# Nanobody design against a Kytococcus acetolactate synthase small subunit

Target, the acetolactate synthase small subunit from Kytococcus (possibly one domain): MKRHALSVTAENHPGVLTKVCGLFATRDANIQYLAAAPTLQKGVSHMTIVVRANDQFDVEDLITHVEQVPHVVAVEAIDDVDAVATELQTTADRAPRTVGSLTQRAF

Starting binder, a 117-residue nanobody: QVQLVESGGGLVQAGDSLRLSCAASGRTDSVYDMGWFRQAPGKERERVASILLIVGLADYADSVKGRFTISRDNAKRTLYLQMNTLKPEDTAVYYCAALAHVGNLYWGQGTQVTVSS

The site centred on the target's loop from Thr39 to Lys42, which met all three binder CDRs and the framework residues Phe37 and Arg47. CDR2 also reached the target's strand residues Thr9, Ala74 and Glu76, while CDR3 reached its helix at Val84, Glu87 and Leu88. Numbering is sequential along each chain, not an antibody scheme.

All structures and binding outcomes here were computed, and none was measured. Each mutant carried one binder edit and was compared with the reference, the best design up to that point.

Mutant 1. With D33N in CDR1, binding was predicted to be better. Asn, like Asp, packed against the target's Leu40 and hydrogen-bonded to its backbone. The binder's Ser50 gained bonds to that backbone and Gln41, and its Arg27 formed a salt bridge with the target's Glu87, although its Tyr32 and Ile54 lost contacts. Removing a charge beside a hydrophobic residue plausibly helped. This became the reference.

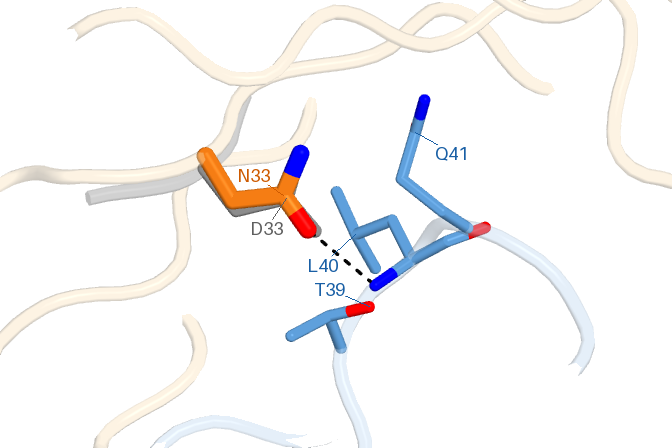
D33N, with the old side chain gray, the new one orange and the target's Thr39, Leu40 and Gln41 blue. Throughout, dashed lines are the polar contacts of just the one model drawn; a bond that most other predictions lack is treated as absent in the text.

Mutant 2. The binder was changed by N33G, and a large predicted impairment followed. Glycine kept neither the packing nor the hydrogen bond to the target's Leu40, and the binder's Ser50 lost its bond to Gln41. Position 33 apparently needed a side chain to hold this loop.

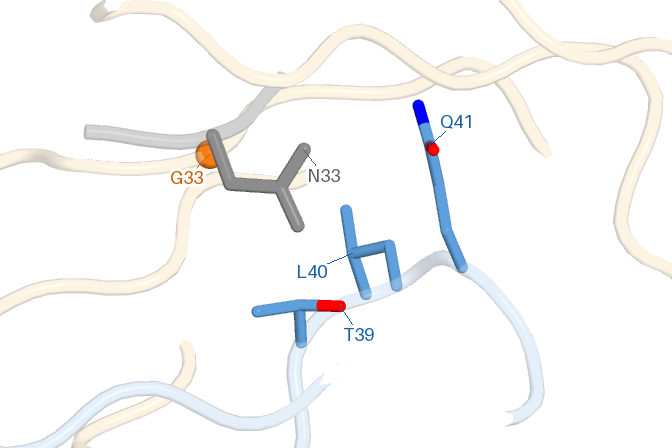
N33G beside the target's Thr39, Leu40 and Gln41.

Mutant 3. G35I in CDR1 sent predicted binding far below the reference. Glycine had only grazed the target's Leu40, and the mutant could not be placed reliably on the target. A branched side chain may have had no room there.

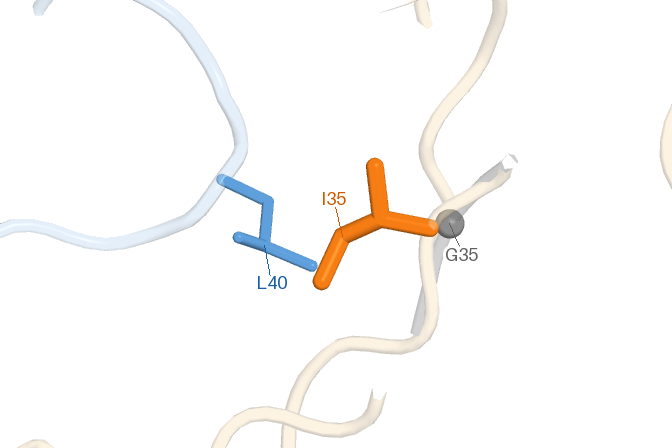
G35I laid onto the earlier design's pose, with the target's Leu40.

Mutant 4. On this prediction, M34D in CDR1 made binding little different. Neither Met nor Asp had much contact with the target's Leu40, though the binder's Arg27 lost its salt bridge. Position 34 usually faces a nanobody's core, so the result was no assurance that Asp would fold well.

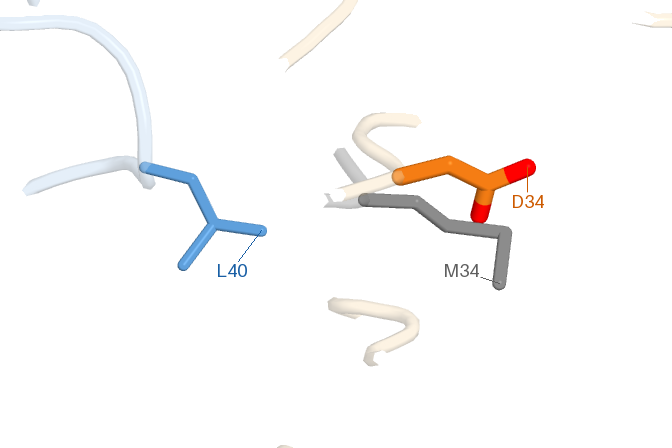
M34D near the target's Leu40.

Mutant 5. With Y32R in CDR1, the modelled interaction suffered. Tyr had rested against the target's His46, whereas Arg packed on Glu76 and formed a salt bridge with it. The binder's His101 also gained backbone bonds. An exposed charge pair may have been poor compensation for the aromatic contact.

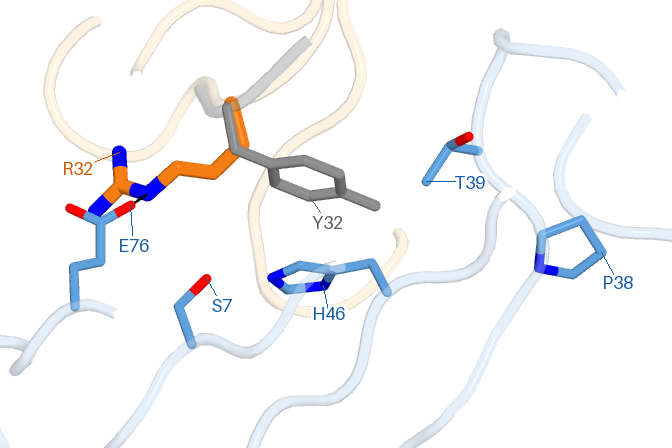
Y32R among the target's Ser7, Pro38, Thr39, His46 and Glu76.

Mutant 6. With A97Y in CDR3, binding was likely to be much poorer. Tyr packed against the target's Leu40, which Ala had hardly reached. However, the binder's Asn33 and Ser50 both stopped packing there, and Ser50 lost its bond to the Leu40 backbone. The ring seemed to crowd out better partners.

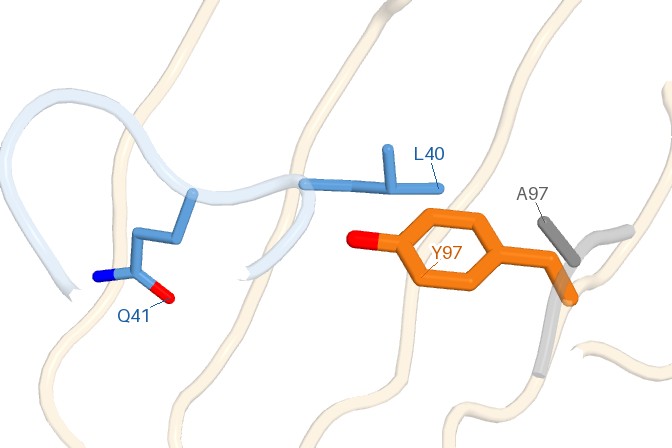
A97Y beside the target's Leu40 and Gln41.

Mutant 7. The edit S50I in CDR2 brought a predicted impairment. Ser had hydrogen-bonded to both the target's Leu40 backbone and Gln41. Ile packed against those residues but had no hydroxyl to bond with, suggesting that this spot needed polarity more than extra hydrophobic surface.

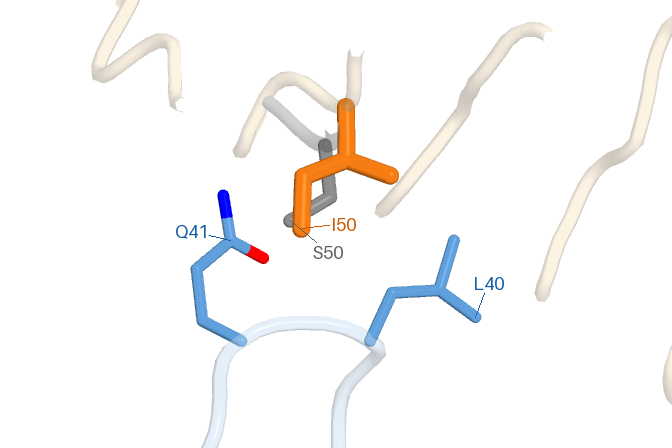
S50I beside the target's Leu40 and Gln41.

Mutant 8. L57F in CDR2 left predicted binding about level with the reference. Both residues bonded to the target's Gln41 through their own backbone, which probably explained the tolerance. Elsewhere, the binder's Val102 gained contact with the target's Thr48, and the Arg27 salt bridge disappeared.

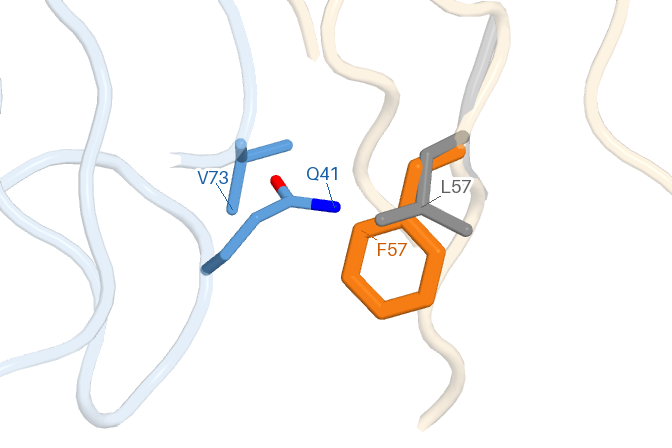
L57F with the target's Gln41 and Val73.

Mutant 9. On this prediction, A58L in CDR2 made binding neither stronger nor weaker. Leu, like Ala, scarcely met the target's Gln41, so its added bulk apparently went unused. The binder's Asn33 and Val102 gained bonds and its Arg27 lost the salt bridge, with no net effect.

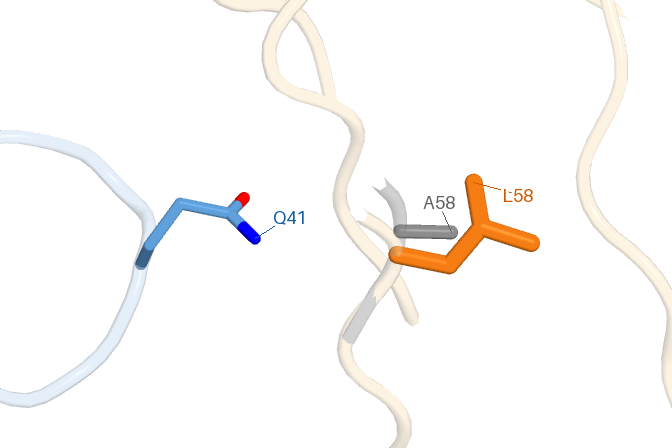
A58L near the target's Gln41.

Mutant 10. With V102A in CDR3, the computed interaction benefited. Ala kept Val's packing against the target's Glu87 and Leu88. The binder's His101 gained a backbone bond to the target's Thr48, and its Asp59 bonded to the target's Lys42 backbone, although the Arg27 salt bridge was lost. The smaller side chain may have let CDR3 settle more comfortably. This became the reference, carrying D33N and V102A.

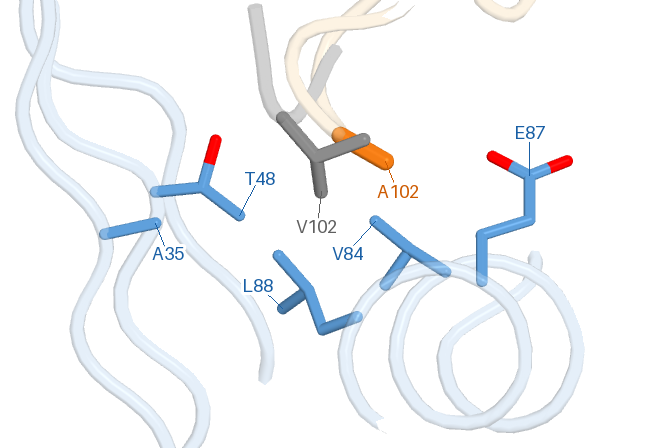
V102A among the target's Ala35, Thr48, Val84, Glu87 and Leu88.

Mutant 11. With R27I in CDR1, binding was expected to be much poorer. Ile packed on the target's Ala83, which Arg had only brushed, but the binder shifted. Its Ser50, Ile51 and Asp59 lost bonds to the target's Leu40, Gln41 and Lys42, respectively. A peripheral hydrophobic contact apparently came at the expense of the central loop.

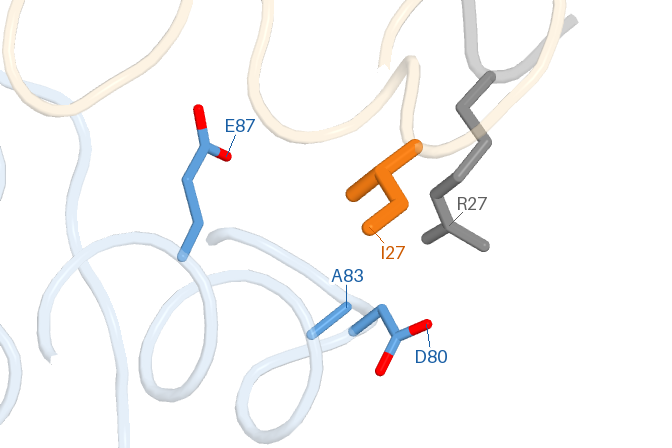
R27I near the target's Asp80, Ala83 and Glu87.

Mutant 12. The binder was changed by L99W in CDR3, and predicted binding fell sharply. Leu had packed against the target's Thr39 and Leu40, while Trp kept only Leu40. The binder's Ile51, Asp59 and His101 lost hydrogen bonds despite the return of the Arg27 salt bridge. The indole was probably too bulky.

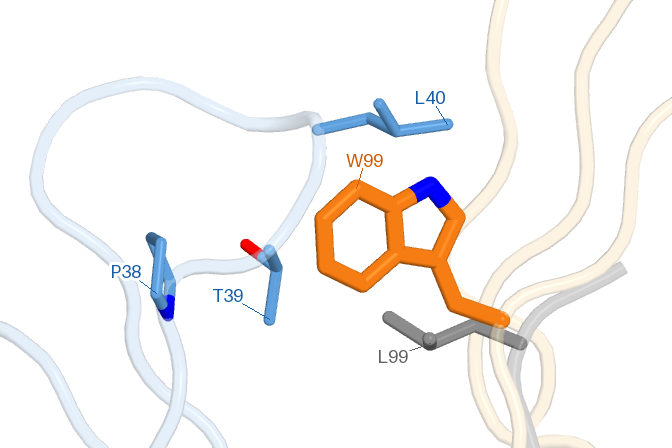
L99W beside the target's Pro38, Thr39 and Leu40.

Mutant 13. N33D, restoring the starting residue, put predicted binding far below the reference. Asp retained the packing and hydrogen bond to the target's Leu40, but the binder's Ser50 and Ile51 lost their bonds to the loop. Together with mutants 1 and 2, this suggested that a neutral, polar side chain best supported the surrounding network.

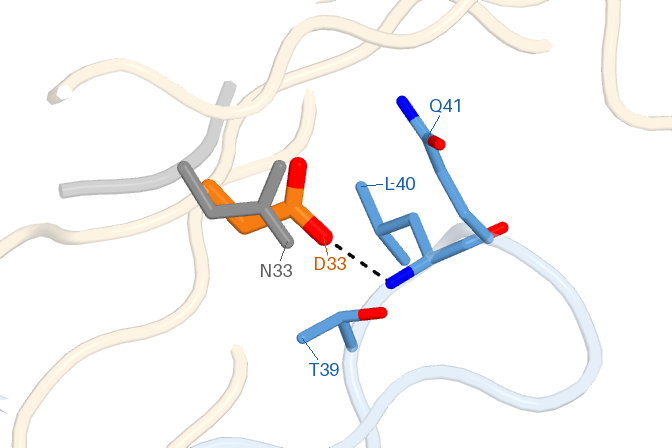
N33D beside the target's Thr39, Leu40 and Gln41.

Mutant 14. On this prediction, L99F made binding much weaker. Phe kept Leu's contacts with the target's Thr39 and Leu40 and added Pro38, yet the binder's Ser50, Ile51 and Asp59 lost bonds to the loop. As with Trp, a ring here seemed to disturb the fit nearby.

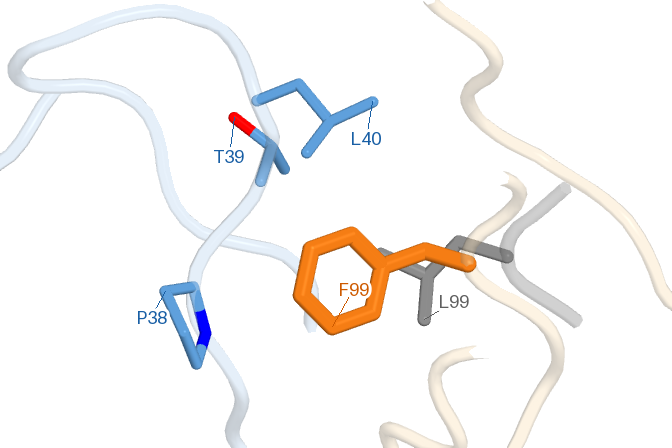
L99F beside the target's Pro38, Thr39 and Leu40.

Mutant 15. With G35K, the modelled interaction suffered badly. Where glycine had made only slight contact with the target's Leu40, Lys gave no dependable complex to inspect. The same result with both Ile and Lys pointed to size rather than charge.

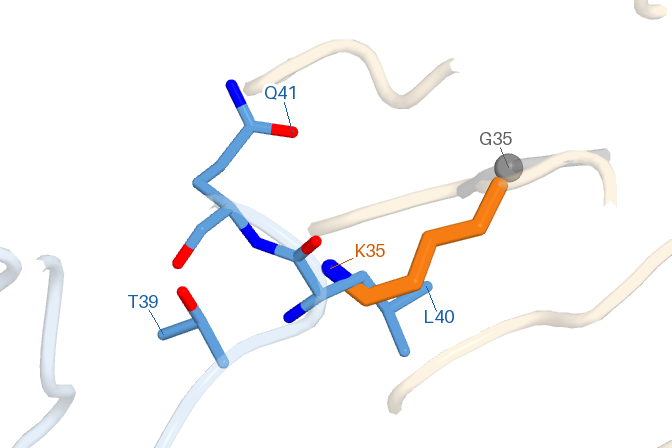
G35K laid onto the earlier design's pose, with the target's Thr39, Leu40 and Gln41.

Mutant 16. With A58T, binding was likely to be comparable. Thr remained at the fringe of the target's Gln41, as Ala had, and no other contacts changed. Like Leu earlier, it seemed to lie too far from the target to matter.

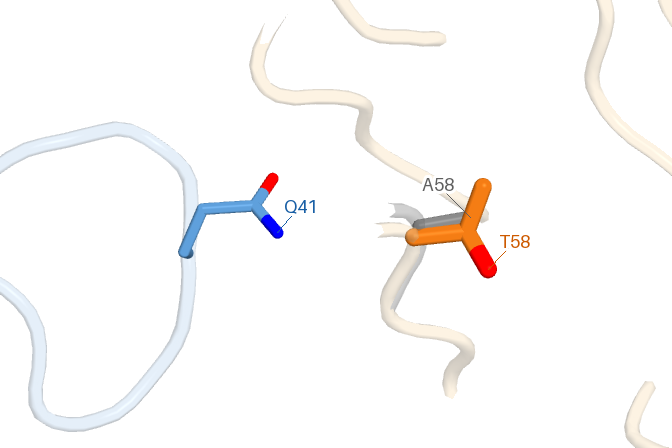
A58T near the target's Gln41.

Mutant 17. The edit H101Y in CDR3 had no net effect on predicted binding. Tyr preserved His's packing against the target's Ser7 and Ile78 and its backbone bond to Thr48. It added a hydrogen bond to the target's Glu76, which may merely have replaced bonds to water.

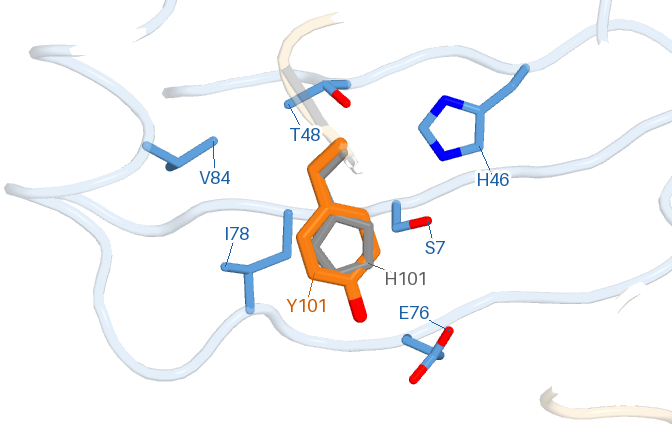
H101Y among the target's Ser7, His46, Thr48, Glu76, Ile78 and Val84.

Mutant 18. I54K in CDR2 raised predicted binding above the reference. Lys packed against the target's Ala74 and Glu76, which Ile had scarcely reached, and the binder's Arg27 regained its salt bridge with Glu87. Greater length and a positive charge near Glu76 plausibly helped, although Lys formed no salt bridge itself. The edit was kept.

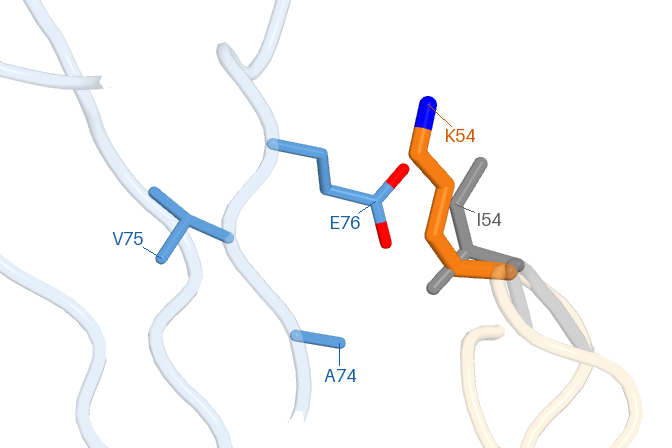
I54K beside the target's Ala74, Val75 and Glu76.

The best design combined D33N, I54K and V102A. Its interface was modelled with confidence, and its predicted binding was far better than that of the start.

Final binder: QVQLVESGGGLVQAGDSLRLSCAASGRTDSVYNMGWFRQAPGKERERVASILLKVGLADYADSVKGRFTISRDNAKRTLYLQMNTLKPEDTAVYYCAALAHAGNLYWGQGTQVTVSS

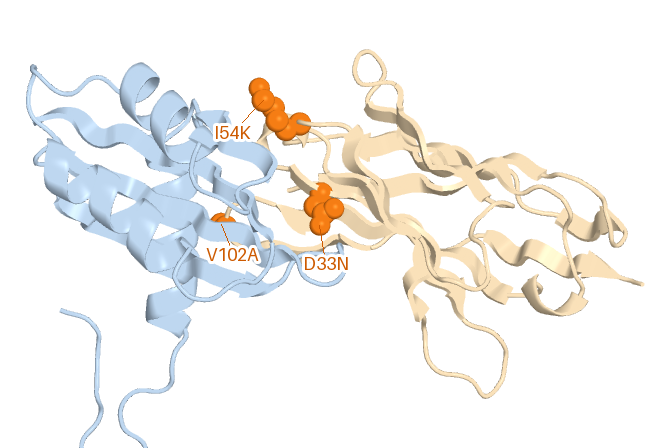
The whole final complex, with the target pale blue, the binder pale orange and side chains that differ from the start as orange spheres.

The predictions favored, above all, a close hold on the target's Thr39 to Lys42 loop. On the binder, that meant neutral, polar Asn33 and small, hydroxyl-bearing Ser50 bonding to Leu40 and Gln41, with aliphatic Leu99 and the untested Phe37 packing on Leu40. The backbones of binder residues 51 and 57 and the side chain of Asp59 completed the network. Around it, the models favored aromatic Tyr32 against the target's His46, long, basic Lys54 near its Glu76, small Ala102 against its helix, and Arg over Ile at 27. Binder positions 34, 57, 58 and 101 tolerated the edits tried.

The predictions argued against bulk at binder positions 35 and 97, aromatic rings at 99, Asp or Gly at 33, and hydrophobic Ile at 50. An added contact or salt bridge was a poor guide by itself, since every mutant that lost Ser50's bond to the target's Leu40 backbone was predicted to bind worse, whatever it gained elsewhere.